# Reading a minibinder interface on a CoxG family protein, one substitution at a time

The target is a CoxG family protein from Actinomycetes, possibly a single domain of it.

Target sequence: MTAFTASREAHAVVDAPREAIWAVLTDPPRLASLVPFLRTIEAVDEHHWRWEMSGLKVAGLDIAPTFTERMELTPPERLEFHHEPPAGVTERAGVTGWYELTALEPAADGTERTALATGLDITVELPLPGLARRTVETTMRGVIAQMGDRFAANLLRELGLPPGSAA

The binder is an 81-residue minibinder.

Starting design: DKKLLAKLLQAALDFAELNNIDIDVSFDEDEEKFDFKITGKNDDIARELFDEIVDVGKELGFSHSEIKKILQKMIDKYKSR

A model of the two together, with the target as the first chain:
Amino acid sequence: MTAFTASREAHAVVDAPREAIWAVLTDPPRLASLVPFLRTIEAVDEHHWRWEMSGLKVAGLDIAPTFTERMELTPPERLEFHHEPPAGVTERAGVTGWYELTALEPAADGTERTALATGLDITVELPLPGLARRTVETTMRGVIAQMGDRFAANLLRELGLPPGSAA
Amino acid sequence: DKKLLAKLLQAALDFAELNNIDIDVSFDEDEEKFDFKITGKNDDIARELFDEIVDVGKELGFSHSEIKKILQKMIDKYKSR
């Protein structure tokens, strides 16, 4: 098993109040419905969400990782998480990341706007040699970018916003 | 070692499928080069992947002819999907 990592940062201005975005990001069933390749998110205790993926392919491998994240919430502005498996359980994937929401001055027509920022560091263990690192991590960057684009489109739709309305 | 190269190439083809990428390859036998014709979403990443896979094949000790054979077989299969 070799650990492979990829990172992504993204920024957007969304034509929605911060509280509406926060409500989506902190509701596990809603969030799960918006993220590609995600089957479920379950709040398993006060601080931990268990994420279950499906339909994901990396390096010719079909993988469906399950990973448990410790969630740190600062409502309504910041969501942080890092990988924290249950005691005695091995999990071969995990994410360290954050979402940050900043309320902006409304547009001239009164439309509420929010600056959304996110950063993710994703780690996956795969039965591949270190020689494959560049290729696997390049693939991971591409998959994460595709997932991020689809999530962004899904989030806008969930908020009742037109496609491409975020900047 | 052929299994590794095939796995990496399959990963690149899975990425191509996810992004609706059209791919073709041509071979320069005199200069021992591969020319990838790649169009679609994120085709810059796809180009990076195929270039890296050729480099891995050379690092593993495969000849140009051996890499060509594997690439042609798997890309032809992809194109017929």

Every structure and every effect on binding described here is computed by a structure prediction model scoring the interface, not measured in a lab.

## 1. D to Y at position 14, L to H at position 49

Each variant is built on the template, the best design so far; here that is the starting design. Two binder residues change. D14, on the first helix, sits only loosely near the target's K57. L49, on the second helix, rests against the target's T135, T138 and T139.

Predicted affinity falls. The model no longer places the binder dependably, so there are no new contacts to read. One plausible factor is that histidine is more polar than the leucine it replaces, but the pair was tried together and the blame can't be divided. The template stays.

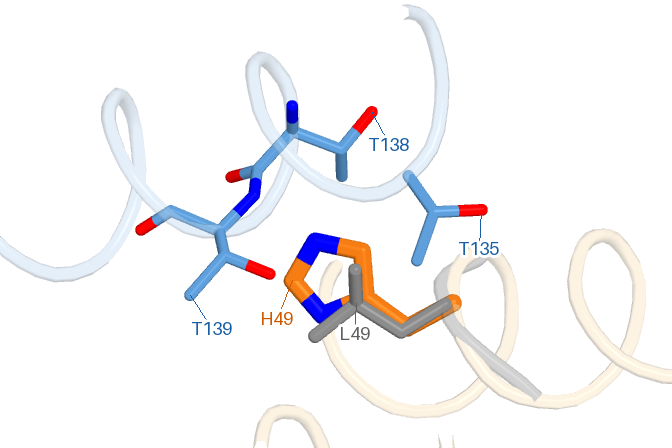
The L to H substitution at position 49, laid onto the earlier design's pose, with the old side chain in gray, the new one in orange and target residues T135, T138 and T139 in blue. The close-ups each come from a single predicted structure, whose polar contacts are dashed; the text counts only contacts that most of the models share.

## 2. K to E at position 7, E to L at position 52

K7, on the first helix, lies loosely near A59, G60, L61 and L128 of the target. E52, on the second helix, does more: it forms a salt bridge with the target's R134 and a hydrogen bond to T138.

This variant is expected to reduce affinity by a large margin, and its pose is too uncertain to interpret. Leucine has no charge to offer R134, which probably hurts, though the charge reversal at position 7 may contribute too. The template is unchanged.

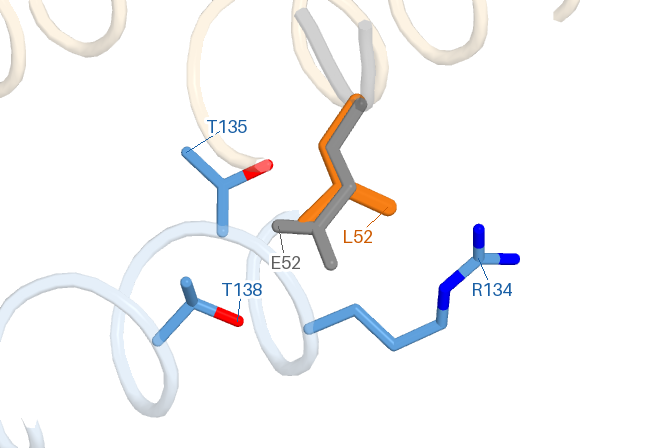
The E to L substitution at position 52, with target residues R134, T135 and T138.

## 3. L to K at position 49

Position 49 changes alone this time. In the template, L49 still lies against T135, T138 and T139 of the target.

Computed binding goes down sharply, and again the model settles on no reliable arrangement. With a single substitution, the drop belongs to this position. A likely reason is that lysine brings a positive charge to a spot where an uncharged, greasy side chain had been sitting. The template keeps its leucine.

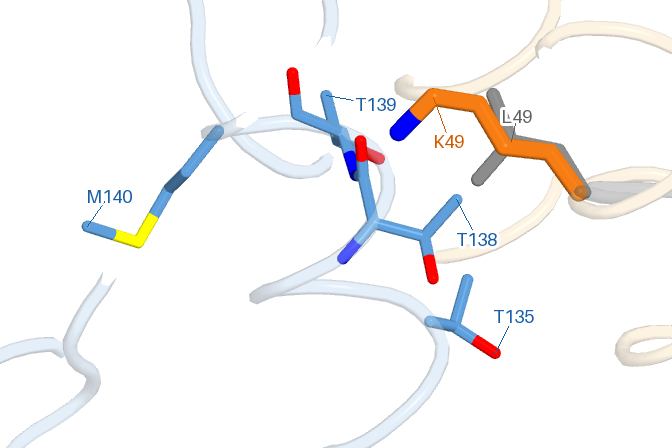
The L to K substitution at position 49, laid onto the earlier design's pose, with target residues T135, T138, T139 and M140.

## 4. E to D at position 59

E59 sits toward the end of the second helix, where it just grazes the target's L131. Aspartate carries the same negative charge on a shorter side chain.

Predicted affinity holds about level. D59 makes no lasting contact with the target, and since E59 had little contact to lose, the flat result is unsurprising. The substitution is not carried forward.

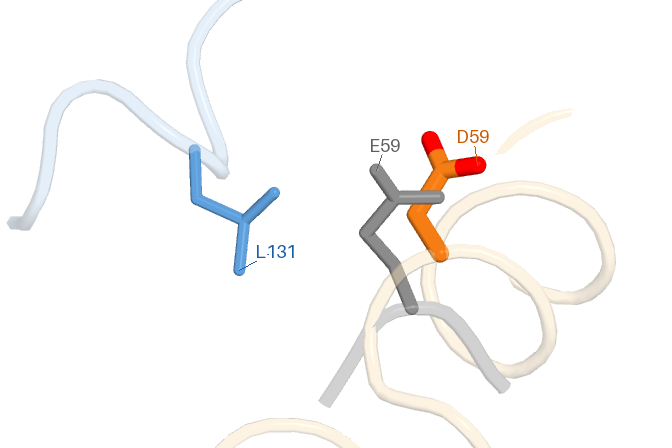
The E to D substitution at position 59, with target residue L131.

## 5. K to G at position 7, E to L at position 48

K7 is again the loosely placed lysine near A59, G60, L61 and L128. E48, on the second helix, lies against the target's T138 and forms a salt bridge with R141.

The pair is expected to weaken binding severely, with no trustworthy pose to examine. Leucine cannot pair with the charge on R141, which may explain part of the loss; how much comes from glycine at position 7 is unknown. The template stays put.

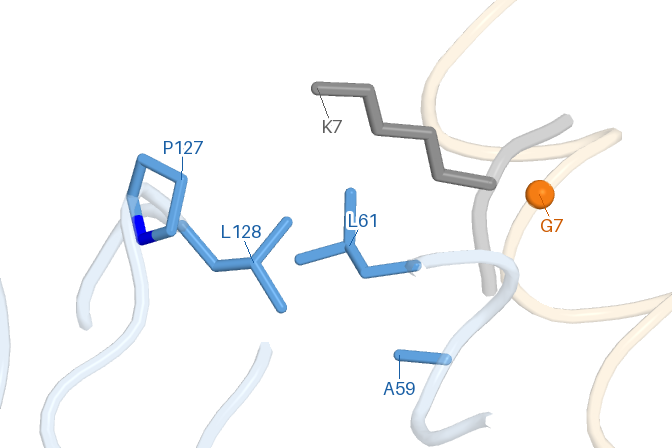
The K to G substitution at position 7, with target residues A59, L61, P127 and L128.

## 6. N to Y at position 19, L to K at position 49

N19, near the end of the first helix, is only in passing contact with the target's Q146. L49 has its familiar place against T135, T138 and T139.

Computed binding drops heavily, and the binder's placement is once more unresolved. Lysine at position 49 had a similarly large cost on its own, so its charge is a reasonable suspect here. What tyrosine does at position 19 can't be told from this variant. Neither substitution is kept.

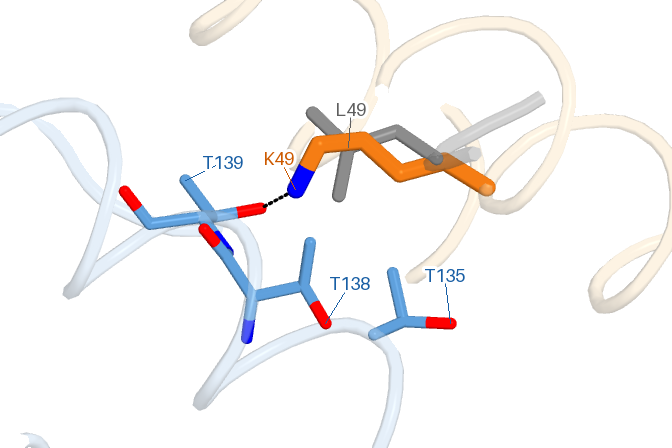
The L to K substitution at position 49, with target residues T135, T138 and T139.

## 7. L to K at position 4, E to R at position 52

L4, near the start of the first helix, lies against P129 and L131 of the target. E52 holds its salt bridge with R134 and its hydrogen bond to T138.

Predicted affinity falls a long way, and the model offers no firm pose. Arginine at position 52 would put positive charge near the target's positive R134, a probable source of repulsion. Lysine at position 4 also replaces a greasy contact with a charge, so the two effects remain tangled. The template survives intact.

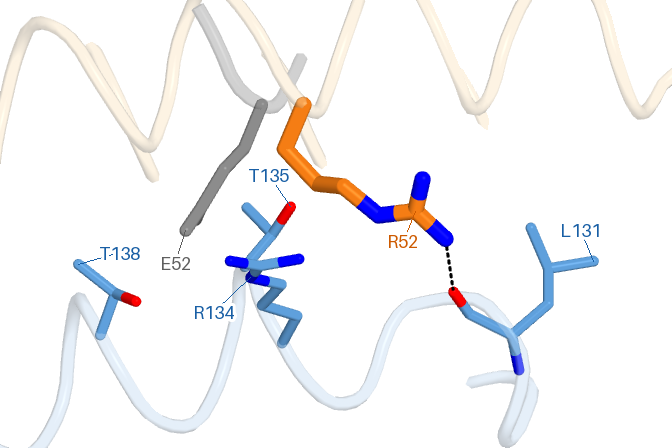
The E to R substitution at position 52, with target residues L131, R134, T135 and T138.

## 8. N to Y at position 42

N42 is in the loop before the second helix and has no lasting contact with the target.

This variant is expected to enhance affinity by a large margin, and it becomes the new template. Y42 now lies against the target's A145 and Q146 and hydrogen-bonds to D149. Tyrosine plausibly suits the spot because it combines a broad aromatic ring with a polar hydroxyl.

Other contacts appear on the first helix: the D14 side chain hydrogen-bonds to the backbone of G60, F15 reaches V143, and L18 reaches F37.

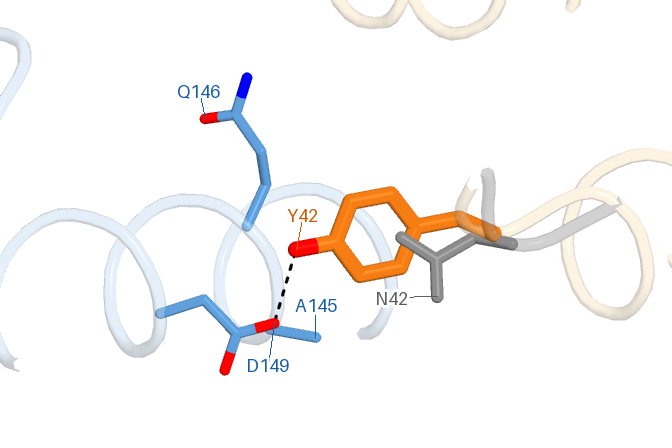
The N to Y substitution at position 42, with target residues A145, Q146 and D149.

## 9. D to S at position 14

In the Y42 template, D14 is well engaged. It lies against the target's K57, and its side chain hydrogen-bonds to the backbone of A59 and G60.

Predicted affinity falls. S14 has no stable contact with the target, and F15 loses its touch on V143, although E59 gains one on L131. Serine lacks the negative charge that aspartate holds near the positive K57, which likely accounts for some of the loss. D14 remains in the template.

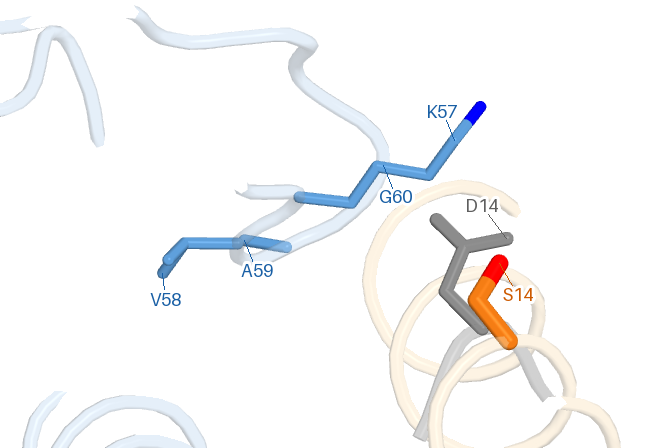
The D to S substitution at position 14, with target residues K57, V58, A59 and G60.

## 10. V to I at position 56, E to A at position 59

Both residues are on the second helix near the target's L131. V56 lies against it, while E59 only grazes it.

Computed binding goes down. I56 has just a light touch on L131 and T135, and A59 has no stable contact at all. Alanine's small side chain may simply offer too little, but the contacts don't show which substitution matters more. Both are dropped.

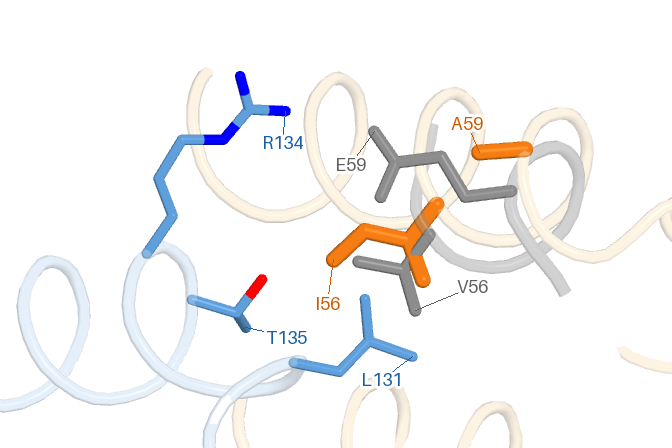
The V to I substitution at position 56 and the E to A substitution at position 59, with target residues L131, R134 and T135.

## 11. L to I at position 49

L49 touches T135, T138 and T139 in the template. Isoleucine is equally greasy and the same size, but branches differently.

Predicted affinity rises, and I49 joins Y42 in the new template. The contacts don't fully explain the gain: I49 keeps T138 and T139 but gives up T135, while E59 now lies against L131. The safest inference is that the position tolerates a change of shape when the side chain stays greasy.

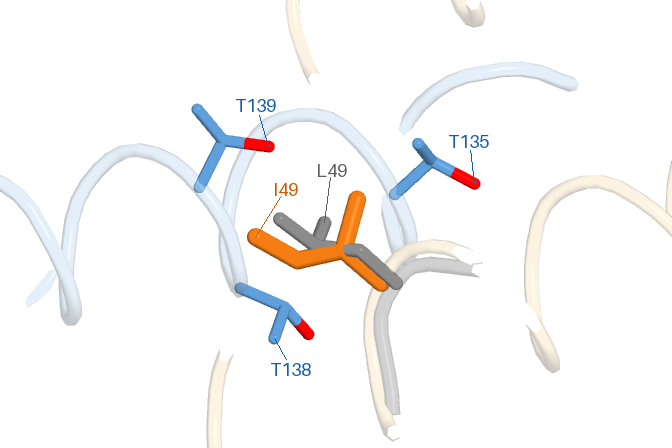
The L to I substitution at position 49, with target residues T135, T138 and T139.

## 12. K to E at position 41, E to W at position 59

K41, in the loop beside Y42, sits loosely near the target's D149. E59 lies against L131.

The pair is expected to reduce affinity. W59 still covers L131, while E41 has no lasting contact. Negative charge at position 41 may be unwelcome near the negative D149, but the tryptophan could also be at fault. The template carries on with K41 and E59.

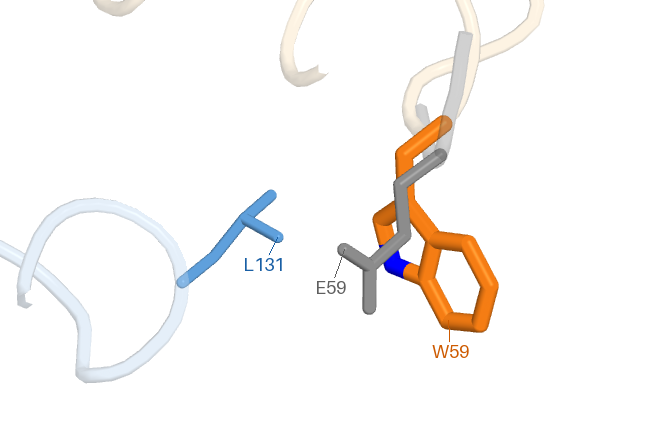
The E to W substitution at position 59, with target residue L131.

## 13. A to F at position 11, F to D at position 15

These residues are neighbors on the first helix. A11 lies against the target's A59, and F15 covers G142 and V143.

Computed binding plunges. F11 leaves A59 for V58, V136 and T139, D15 touches T139 instead of G142 and V143, and L8 loses T135. Replacing an aromatic ring with a charged side chain probably costs something at position 15, but this pair can't show how much is due to F11. Neither change is retained.

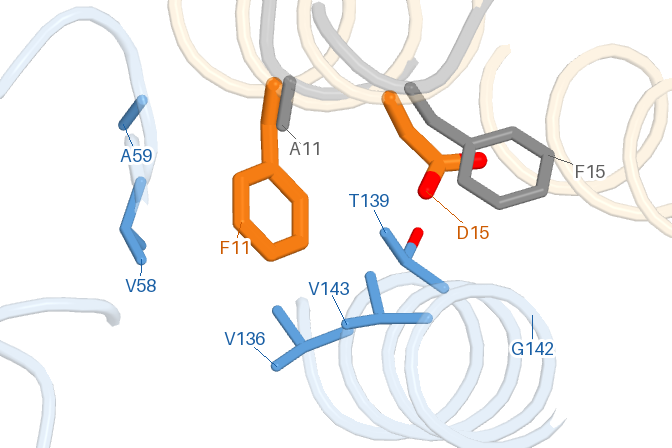
The A to F substitution at position 11 and the F to D substitution at position 15, with target residues V58, A59, V136, T139, G142 and V143.

## 14. I to V at position 53

I53, on the second helix, lies against the target's T135. Valine is one carbon smaller and just as greasy.

There is next to no change in predicted affinity. V53 touches T135 more lightly, which suggests that this small loss of bulk matters little here. The template keeps isoleucine.

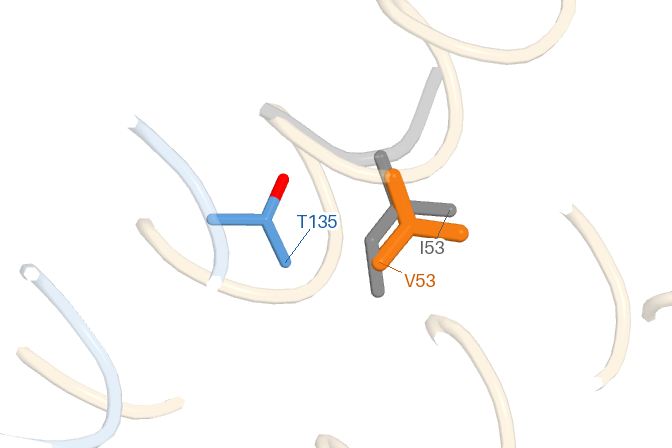
The I to V substitution at position 53, with target residue T135.

## 15. F to L at position 15

F15 lies against G142 and V143 of the target. Leucine is also greasy, but smaller and not aromatic.

This single substitution is expected to weaken binding drastically. L15 still touches G142 and V143, so its own contacts don't explain the fall. The losses are nearby: A11 leaves A59, the D14 side chain loses its hydrogen bond to the backbone of G60, and L18 leaves F37. Y42 gains a side-chain hydrogen bond to the backbone of A145. Perhaps the phenylalanine ring helps hold the surrounding arrangement. It stays in the template.

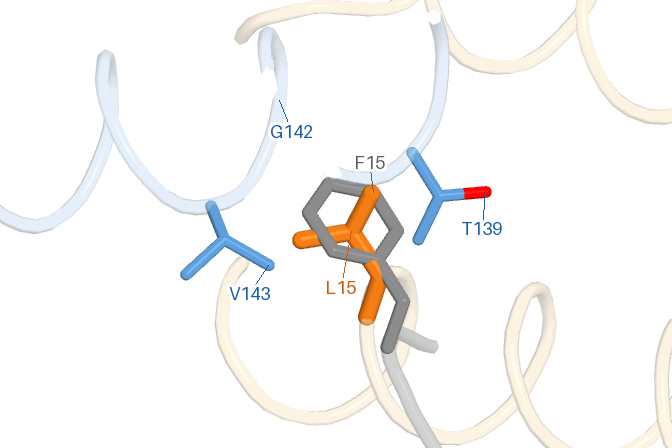
The F to L substitution at position 15, with target residues T139, G142 and V143.

## 16. F to D at position 15

The same phenylalanine, with the same contacts to G142 and V143, now gives way to aspartate without any change at position 11.

Predicted affinity falls, though less steeply than with leucine. D15 only brushes T139, L8 loses A132 and T135, and Q10 loses A59. Losing the ring is the likely common problem, but the contacts don't explain why leucine fares worse than aspartate. F15 is kept again.

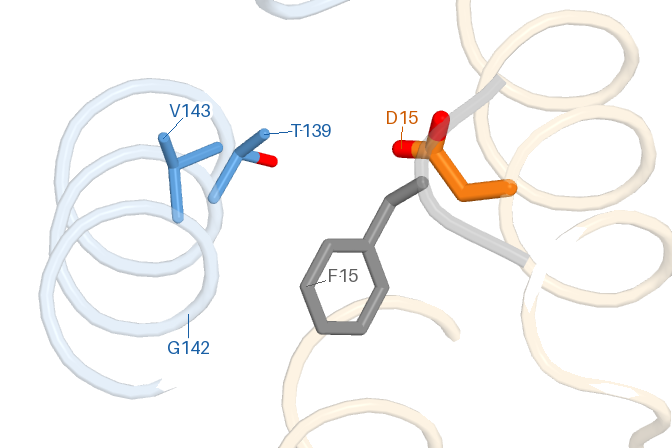
The F to D substitution at position 15, with target residues T139, G142 and V143.

## 17. K to I at position 7, A to M at position 11

K7 sits loosely near the target's A59 and L128, and A11 lies against A59. Both are on the first helix.

Computed binding goes up, and both substitutions enter the template. I7 has the same light contacts as the lysine before it. M11 keeps A59 and adds T135, V136 and T139, probably because its longer, greasy side chain reaches more of the surface. That makes M11 the more visible change, but the two were not tested apart.

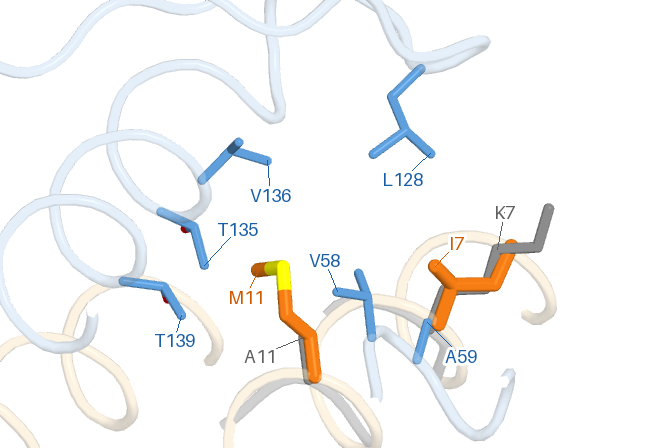
The A to M substitution at position 11 and the K to I substitution at position 7, with target residues V58, A59, L128, T135, V136 and T139.

## The final design

This last variant is the overall best, with predicted affinity far above that of the starting design. It carries I7, M11, Y42 and I49.

Final design: DKKLLAILLQMALDFAELNNIDIDVSFDEDEEKFDFKITGKYDDIAREIFDEIVDVGKELGFSHSEIKKILQKMIDKYKSR

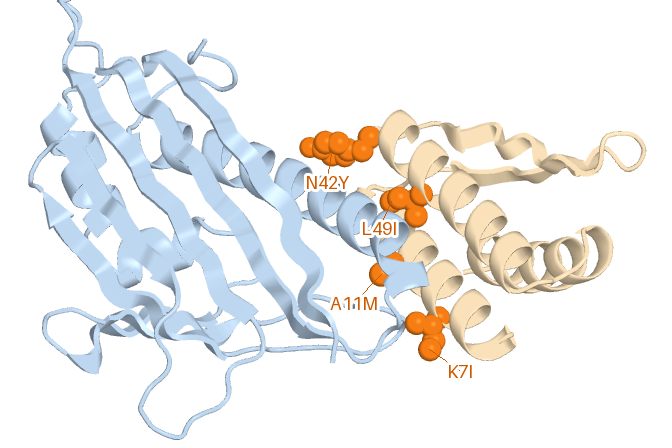
The whole final complex, with the target in pale blue, the binder in pale orange and the side chains that differ from the start as orange spheres.

## What this target wants from a binder

The predictions favor two binder helices, with greasy side chains along the contact surface and charges placed opposite specific target residues.

On the first helix, position 15 favors phenylalanine: leucine and aspartate each lose ground alone. Position 14 favors aspartate, near K57 and the backbone of A59 and G60. Position 11 appears to welcome methionine, though its gain came alongside isoleucine at position 7.

In the loop, tyrosine at position 42 has the clearest single benefit, meeting A145, Q146 and D149.

On the second helix, position 49 favors a greasy side chain, with isoleucine ahead of leucine and lysine strongly disfavored. Position 53 accepts isoleucine or valine. Glutamates at positions 48 and 52 face R141 and R134; keeping them looks prudent, although their replacements were only tried in pairs. Position 59 tolerates aspartate, while alanine and tryptophan appeared only in weaker pairs.

What to avoid, then, is lysine at position 49, the loss of the ring at position 15 and, more tentatively, giving up the negative charges that face the target's arginines.